Engineer: The target is a ricin B lectin domain-containing protein from the fungus Paramarasmius palmivorus, and the sequence may be only one domain of it. The binder is an antibody Fv, with VH and VL each numbered sequentially along its own chain.

Target sequence: MPLPTQYYKVSNGGLFLALASETPNTPLSLQQDDGSSQMKWHTENQAGGAYYYLFSFYDGSTRKLGATVTTALAPDADVVGGTASKQWVITHAPGAASDIYSIVINGYAVTNNNGLVQLEAFDSTASSVPANQQWSFTKWQ

Starting binder, VH and VL: VH: QVQLQQSGAELMKPGASVKISCKATGYSIGERVLAWVKQRPGHGLEWIGEIDPRNGDTNYNEKFKGKATFTADTSSNTAYMQLSSLTSEDSAVYYCARITKRNKIMYYWGQGTTLTVSS VL: DIQMTQTTSSLSASLGDRVTISCRASQDISRNLNWYQQKPDGTVKLLIYYALVLLSGVPSRFSGSGSGTDYSLTISNLEQEDIATYFCQQGKDDSLTFGGGTKLEIK

Predicted complex (target, then binder):
Amino acid sequence: MPLPTQYYKVSNGGLFLALASETPNTPLSLQQDDGSSQMKWHTENQAGGAYYYLFSFYDGSTRKLGATVTTALAPDADVVGGTASKQWVITHAPGAASDIYSIVINGYAVTNNNGLVQLEAFDSTASSVPANQQWSFTKWQ
Amino acid sequence: QVQLQQSGAELMKPGASVKISCKATGYSIGERVLAWVKQRPGHGLEWIGEIDPRNGDTNYNEKFKGKATFTADTSSNTAYMQLSSLTSEDSAVYYCARITKRNKIMYYWGQGTTLTVSS
Amino acid sequence: DIQMTQTTSSLSASLGDRVTISCRASQDISRNLNWYQQKPDGTVKLLIYYALVLLSGVPSRFSGSGSGTDYSLTISNLEQEDIATYFCQQGKDDSLTFGGGTKLEIK
Repeated sequence: MPLPTQYYKVSNGGLFLALASETPNTPLSLQQDDGSSQMKWHTENQAGGAYYYLFSFYDGSTRKLGATVTTALAPDADVVGGTASKQWVITHAPGAASDIYSIVINGYAVTNNNGLVQLEAFDSTASSVPANQQWSFTKWQ
Repeated sequence: QVQLQQSGAELMKPGASVKISCKATGYSIGERVLAWVKQRPGHGLEWIGEIDPRNGDTNYNEKFKGKATFTADTSSNTAYMQLSSLTSEDSAVYYCARITKRNKIMYYWGQGTTLTVSS
Repeated sequence: DIQMTQTTSSLSASLGDRVTISCRASQDISRNLNWYQQKPDGTVKLLIYYALVLLSGVPSRFSGSGSGTDYSLTISNLEQEDIATYFCQQGKDDSLTFGGGTKLEIK
């Protein structure tokens, strides 16, 4: 089921994707839900396809910082907040609950790497997505 | 669950060599850079260097060139640091740590290996 | 090499206090600064990376700040388990360096 354009909380392992600063290249982090706009993400579908921008409202303002990668796409690359937009392929994770998606760019998935939000290789041929690459999208409310 | 398990404490005589091991579980050691750190009382933490087992590249702190040699064995999922020509100045706790390549973040640390060099 | 200075080597405070530990780099490190906690038993853990990002699972009473050459770690509402030595470390260049550490004791 395609992910609708909406405001979401995005979580893995009970922790929520957050951006702690408007400073460009600040790494995304995983935090306990505190209700702050640091965890508020506008997931913006592009042309009805599988491509999305992920915009953070880290301080509750109208200023948008997008989830991006400013280094070469590779394992261990940090996902950061920045002004240069990247389009992510966001698709339902096979065999997972209906709100669980993978977030992918050029064969690399956004991964909870033991509390760090980083890229790792994504196996698009696998019958299931690794748990640390499964992201729950819950409406912000 | 990622863990780095280091070999046990060592008691060595001056002039000897020692090899400290760091065994990884929960990931393949060939996937990530591993750093080595020295801690002597009164000297804080010193970075010895790092090994990238993906291509065999090493980067040594100049202070430890000729003292430390890093190797990795992907078949046993274990990294090694050899210290040569031991002196009392080598008495310390040594840590291995998994380090990120770009941001040099040491987010997994081994438990430490105490080395005592005495006559 | 980029030199990292923690001018306070030892600090005593009371439970519930707010403490700040300073770290200065010899040149601009552009927030490529990490904070570590070493417990008395030798266990070392990452607390904060990129100067201000809290690692998941670290209590929210820990926070980091700073830019350029000047950085700090703040612990609010000090607890007994915070007895430790705190180290900053720069990750700007390929020759990593640590600050000298700040030993925190609770009276």

Where on the target does this binder sit?

Analyst: On a patch built from strands and loops. One side is acidic, with Asp76, Asp78 and Glu120. Beside it are the loop from Thr23 to Pro27 and the strand region around Asn113 to Leu116. In the starting model, VH Arg32 and the third heavy loop, CDR-H3, face the acidic side, while VL covers the Thr23–Pro27 loop and reaches Ser21 and Gln31. All of this is computation: the structures are models, and every change in binding is a prediction that nobody has measured.

Engineer: The starting design is the first template, then. Does VL V53F/L54R, in CDR-L2, make the binder–target association less stable?

Analyst: Yes, the predicted association becomes far less stable, so the template stays. Before the changes, Val53 packs against target Pro27, and Leu54 makes a hydrogen bond to Gln31 through its backbone. With Phe53 and Arg54, the model no longer settles on a reliable docked arrangement. Perhaps the added bulk and charge suit this spot poorly, but the pair can't say which change matters more.

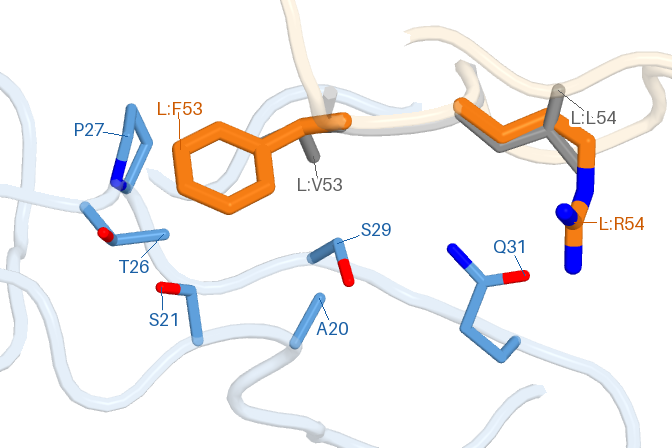
Close-up of VL V53F/L54R, laid onto the earlier design's pose, near target Pro27, Ser29 and Gln31; old side chains are gray, new ones orange and target residues blue. Throughout, dashed lines are the polar contacts of just the one model drawn; a bond that most other predictions lack is treated as absent in the text.

Engineer: Now CDR-H3. Does the VH K101R/N103R variant bind the target less or more avidly than the template?

Analyst: More avidly, by prediction, and it becomes the new template. Lys101 has only a backbone hydrogen bond to Asp76, and Asn103 a hydrogen bond to Asp78. Arg101 now forms a salt bridge with Asp76, while Arg103 forms one with Asp78 and also packs on Pro27. VL Arg31 loses its packing on Thr23. The likely reason for the gain is charge: two arginines facing two aspartates.

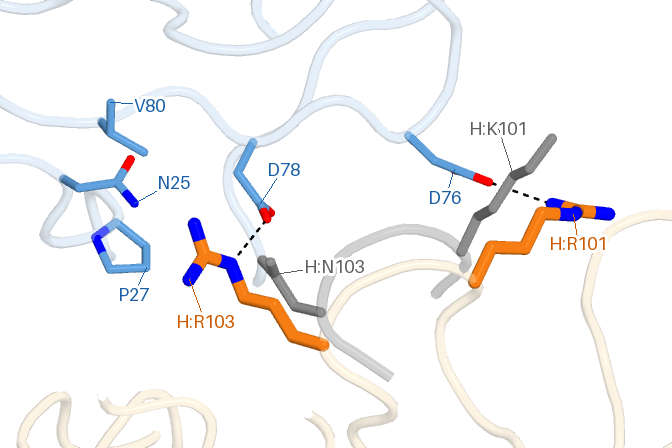
Close-up of VH K101R/N103R with target Pro27, Asp76 and Asp78.

Engineer: Between those two arginines sits VH Arg102. Would R102H there, together with VL Y50Q in CDR-L2, strengthen how the binder grips the target?

Analyst: No, the predicted grip weakens badly, and the template stands. Arg102 packs on Ala77, whereas His102 packs on Thr71 instead. On the light chain, Tyr50 covers Asn25, Thr26 and Pro27 and hydrogen-bonds to the backbone of Asn25; Gln50 keeps only the Pro27 contact. Losing a broad aromatic surface may account for part of the drop, though the two changes aren't separated.

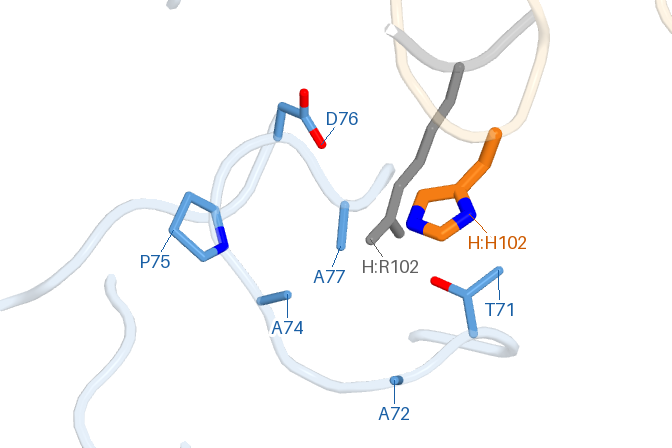
Close-up of VH R102H with target Thr71, Asp76 and Ala77.

Engineer: Assume VH R32F/Y107K were introduced, one change in CDR-H1 and one in CDR-H3. Is binding to the target predicted to drop?

Analyst: Yes, it's predicted to drop sharply, so nothing is carried forward. In the template, Arg32 forms a salt bridge with Glu120 and a hydrogen bond to Asn113, and Tyr107 packs on Asn114. With Phe32 and Lys107, the model finds no dependable pose. Phenylalanine can't replace arginine's charge beside an acidic residue, which is a plausible part of the cause. Lys107 may contribute too.

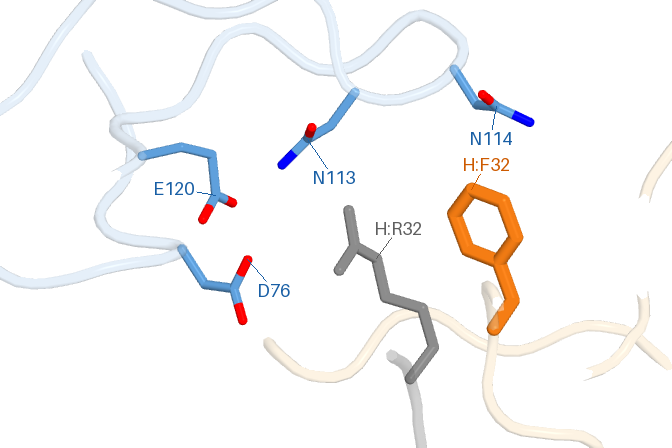
Close-up of VH R32F with target Asp76, Asn113 and Glu120.

Engineer: In a hypothetical where the template acquires VH R32T/R102P, which direction would binding move?

Analyst: Probably nowhere; the prediction stays flat, and the template is kept. That's surprising, because Thr32 gives up the contacts with Glu120 and Asn113 and only grazes Asp76. Pro102 touches Thr71, Asp76, Ala77 and Asp78 lightly, where Arg102 packed on Ala77. The Arg101 salt bridge with Asp76 and Tyr108's packing on Asn114 also disappear. The contacts don't explain why the result holds level.

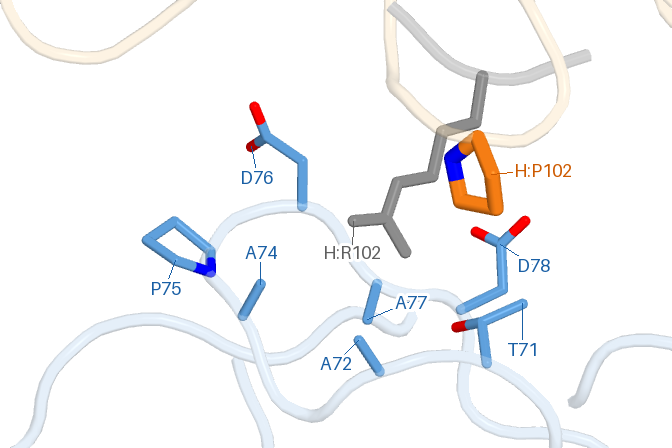
Close-up of VH R102P with target Thr71, Asp76, Ala77 and Asp78.

Engineer: Take VH position 102 alone. Does R102Y make the association less stable?

Analyst: No, the predicted association becomes more stable, and Tyr102 joins the template. Arg102 packs only on Ala77; Tyr102 packs on Thr71, Asp76 and Ala77. Nearby, Arg103 gains a hydrogen bond to Asn25. As this is a single change, the gain belongs to it, probably because the broad aromatic ring covers more of this surface.

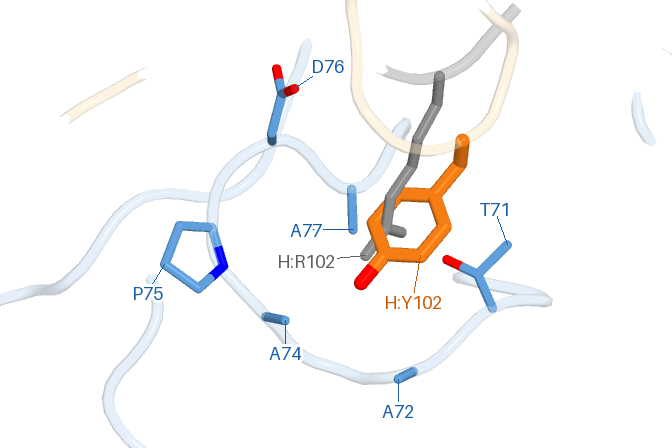
Close-up of VH R102Y with target Thr71, Asp76 and Ala77.

Engineer: Does the variant with VH R54Y, in CDR-H2, and VL Y50K bind less or more avidly than the template?

Analyst: Far less avidly, according to the prediction, so the template is unchanged. VH Arg54 has no steady contact with the target to lose. VL Tyr50 does, packing on Asn25, Thr26 and Pro27. With both changes, the model has no trustworthy pose. Swapping an aromatic ring for a flexible charged chain at VL 50 is the likelier problem, but the pairing leaves that unproven.

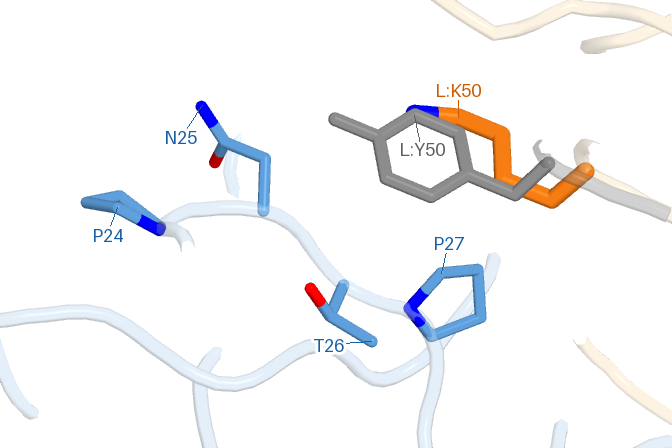
Close-up of VL Y50K with target Asn25, Thr26 and Pro27.

Engineer: Would VH E31S/R101K, in CDR-H1 and CDR-H3, strengthen the binder's hold?

Analyst: No, predicted binding stays roughly where it was, and the template is retained. Position 31 has no steady target contact as either glutamate or serine. Arg101 packs on Asp76 and hydrogen-bonds to the backbone of Pro75; its own backbone also bonds to Asp76. Lys101 keeps just the packing, while Arg98 picks up a hydrogen bond to Asn113. Lysine retains the positive charge near Asp76, which may be why little changes.

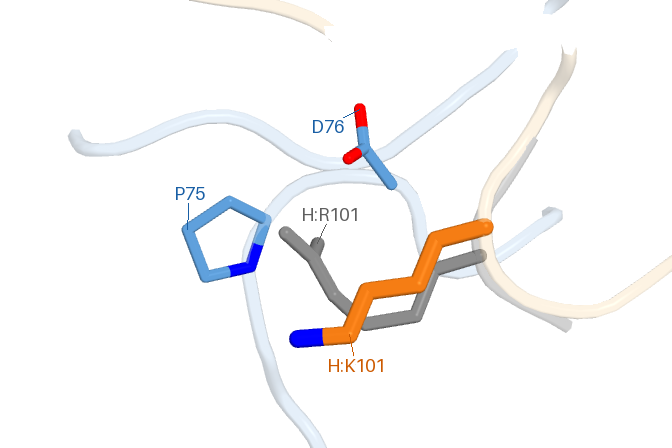
Close-up of VH R101K with target Pro75 and Asp76.

Engineer: Assume VH R98Y, at the start of CDR-H3, were introduced alone. Is binding predicted to drop?

Analyst: No, it's predicted to stay level, and Arg98 remains in the template. Arg98 hydrogen-bonds to Asn114, whereas Tyr98 has no steady contact. Tyr107 now packs on Asn113 and Asn114, but Tyr108 loses its packing on Asn114, and Arg101 loses its backbone bond to Asp76. The gained and lost contacts may roughly offset one another.

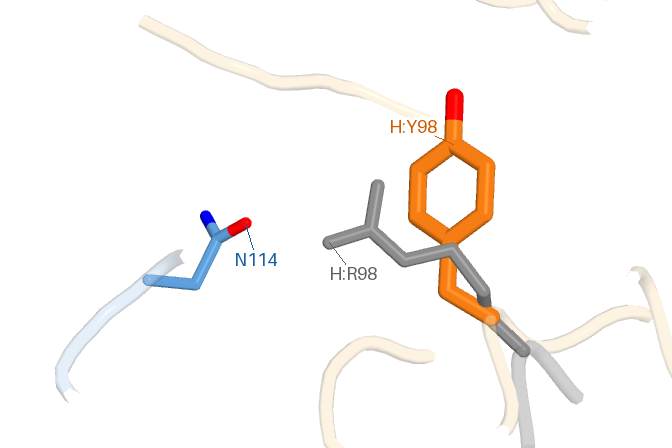
Close-up of VH R98Y with target Asn114.

Engineer: If the template acquires VH R32T/Y102H, which direction would binding move?

Analyst: Downward, most likely, and the predicted loss is plain, so the template stays. Arg32 has salt bridges with Asp76 and Glu120 plus a hydrogen bond to Asn113; Thr32 merely packs on Asp76. Tyr102 spans Thr71, Asp76 and Ala77, but His102 reaches only Thr71. Less charge pairing and a smaller ring both fit the decline, with no way to divide the blame.

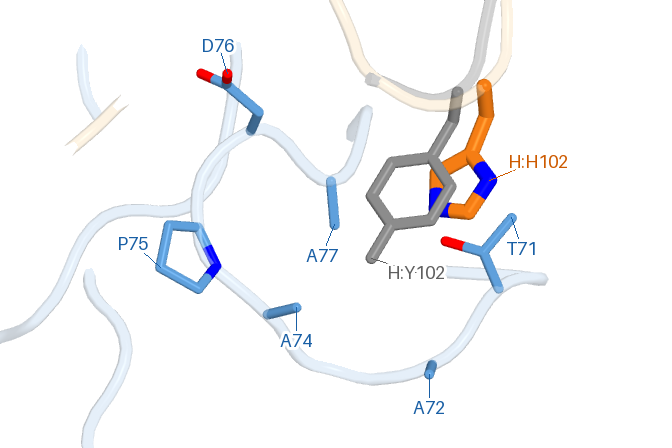
Close-up of VH Y102H with target Thr71, Asp76 and Ala77.

Engineer: Does combining VH R54K with VL R31I, in CDR-L1, make the association less stable?

Analyst: Yes, far less stable by prediction, and neither change is kept. VH position 54 lacks a steady contact before and after. VL Arg31 packs on Thr23, while Ile31 only brushes Thr23 and Thr26. Elsewhere, VH Arg103 loses its contacts with Asn25 and Pro27, though a few new contacts form. Isoleucine's lack of polarity may suit this polar loop poorly, but the contacts alone don't account for so large a fall.

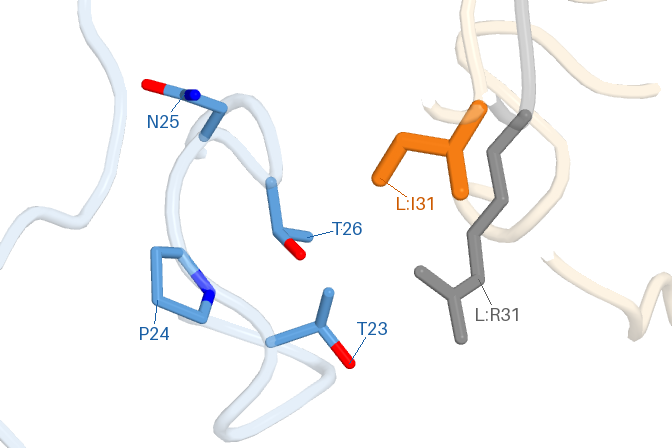
Close-up of VL R31I with target Thr23, Asn25 and Thr26.

Engineer: Does the VH R32K/I105R variant bind less or more avidly than the template?

Analyst: More avidly, the model predicts, and both changes enter the template. Lys32 preserves the salt bridges with Asp76 and Glu120 but loses the hydrogen bond to Asn113. Ile105, in CDR-H3, has no steady contact; Arg105 forms a salt bridge with Asp78 and packs on Leu116. Arg103 gives up its packing on Pro27 and Asp78. The added charge pairing at 105 is a reasonable explanation, although the changes came together.

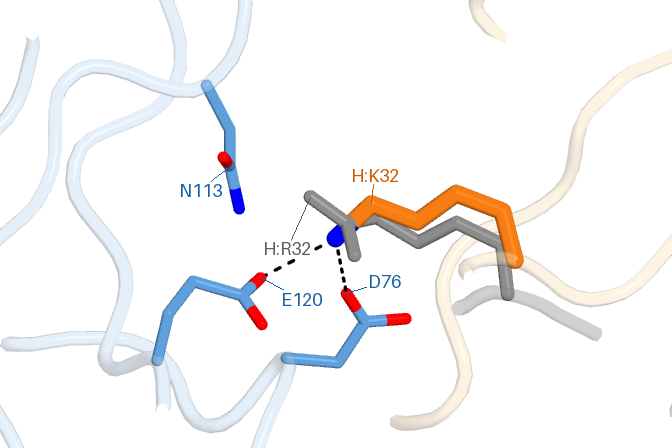
Close-up of VH R32K with target Asp76, Asn113 and Glu120.

Engineer: Would VH D57E, in CDR-H2, with VL L52P, in CDR-L2, strengthen the grip?

Analyst: Yes, predicted binding strengthens, and this pair becomes the template. The contacts don't clearly show why. VH position 57 has no steady contact either way, and Pro52 only skims Ala20 and Ser21, where Leu52 packed on Ser21. VL Tyr50 gains a hydrogen bond to Asn25, and VH Arg103 packs on Asp78 again, but other contacts are lost.

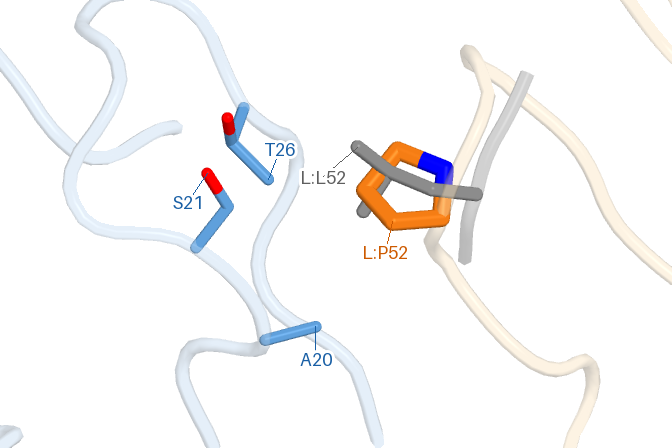
Close-up of VL L52P with target Ala20, Ser21 and Thr26.

Engineer: Assume VL Y49F/S56T were introduced, the first in the framework and the second in CDR-L2. Is binding predicted to drop?

Analyst: No, it's predicted to hold level, so the template doesn't change. Phe49 packs on Pro27 and Leu116 just as Tyr49 does. Ser56 has only light contacts, while Thr56 packs on Leu15 and hydrogen-bonds to the backbone of Leu30 and Gly115. At 49, keeping the aromatic ring probably matters more than the hydroxyl. Why the extra contacts at 56 bring no gain isn't clear.

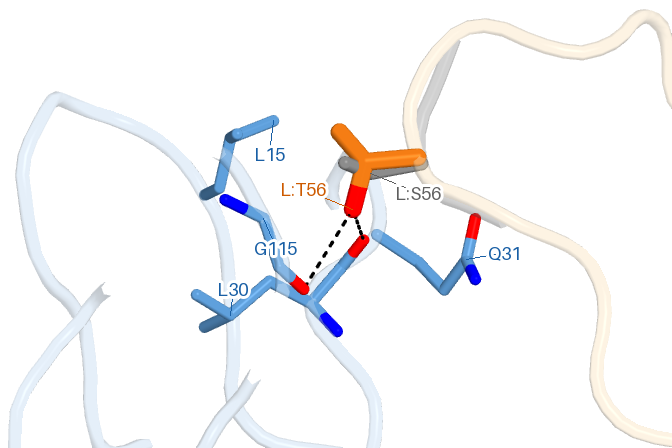
Close-up of VL S56T with target Leu15, Leu30, Gln31 and Gly115.

Engineer: Back to VH position 98. If the template acquires R98Q, which direction would binding move?

Analyst: Probably nowhere; the prediction is flat, and Arg98 stays. Its hydrogen bond to Asn114 vanishes, and Gln98 finds no steady replacement. That one contact seems to contribute little to the predicted binding.

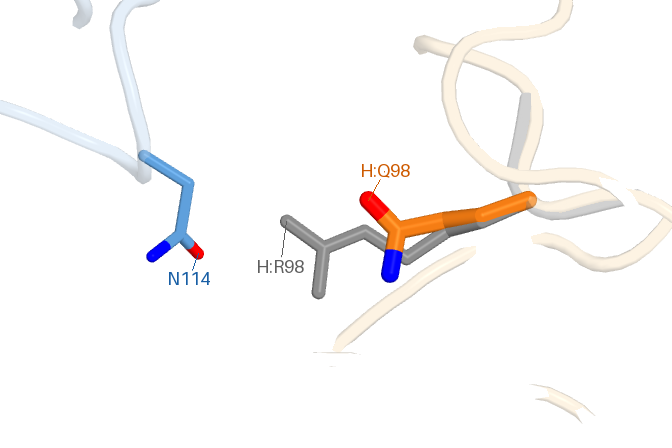
Close-up of VH R98Q with target Asn114.

Engineer: With every variant covered, which design is best overall?

Analyst: The template formed by VH D57E with VL L52P. Relative to the start it carries VH R32K, D57E, K101R, R102Y, N103R and I105R, plus VL L52P, and its predicted binding is far better.

Final binder, VH and VL: VH: QVQLQQSGAELMKPGASVKISCKATGYSIGEKVLAWVKQRPGHGLEWIGEIDPRNGETNYNEKFKGKATFTADTSSNTAYMQLSSLTSEDSAVYYCARITRYRKRMYYWGQGTTLTVSS VL: DIQMTQTTSSLSASLGDRVTISCRASQDISRNLNWYQQKPDGTVKLLIYYAPVLLSGVPSRFSGSGSGTDYSLTISNLEQEDIATYFCQQGKDDSLTFGGGTKLEIK

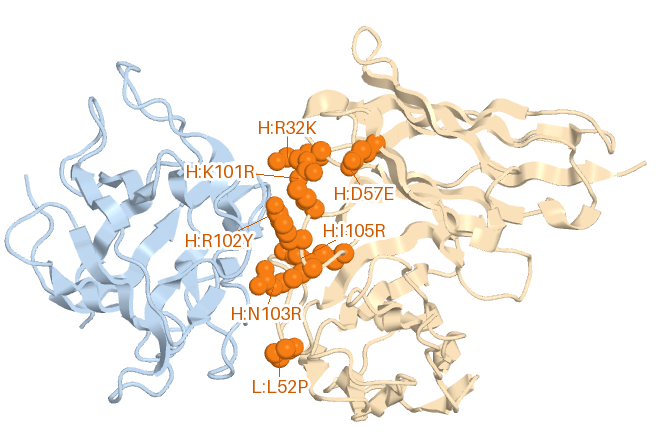
The whole final complex, with the target pale blue, the binder pale orange and the side chains that differ from the start shown as orange spheres.

Engineer: What does this target want from a binder?

Analyst: The predictions favor positive charge against the acidic side. In the final model, VH Lys32 pairs with Asp76 and Glu120, Arg101 with Asp76, and Arg103 and Arg105 with Asp78. Lysine looks tolerable at 101. Threonine at 32 gives mixed results, level in one pair and worse in another, while phenylalanine appears only in a pair that fails badly.

Between the arginines, VH 102 favors tyrosine, which beats arginine in a direct comparison. Histidine there appears only in losing pairs. On VL, the predictions favor keeping Tyr50 over the Thr23–Pro27 loop, since both pairs that replace it fall far, and an aromatic residue at 49. Keeping Arg31, Val53 and Leu54 is the cautious choice, because their replacements were tried only in pairs that did much worse. VH 98 appears free to vary: tyrosine and glutamine each leave predicted binding level.

So avoid stripping charge from the acidic side, or putting lysine or glutamine in place of VL Tyr50. And don't simply count contacts, since several variants gain or lose them with no predicted change in binding.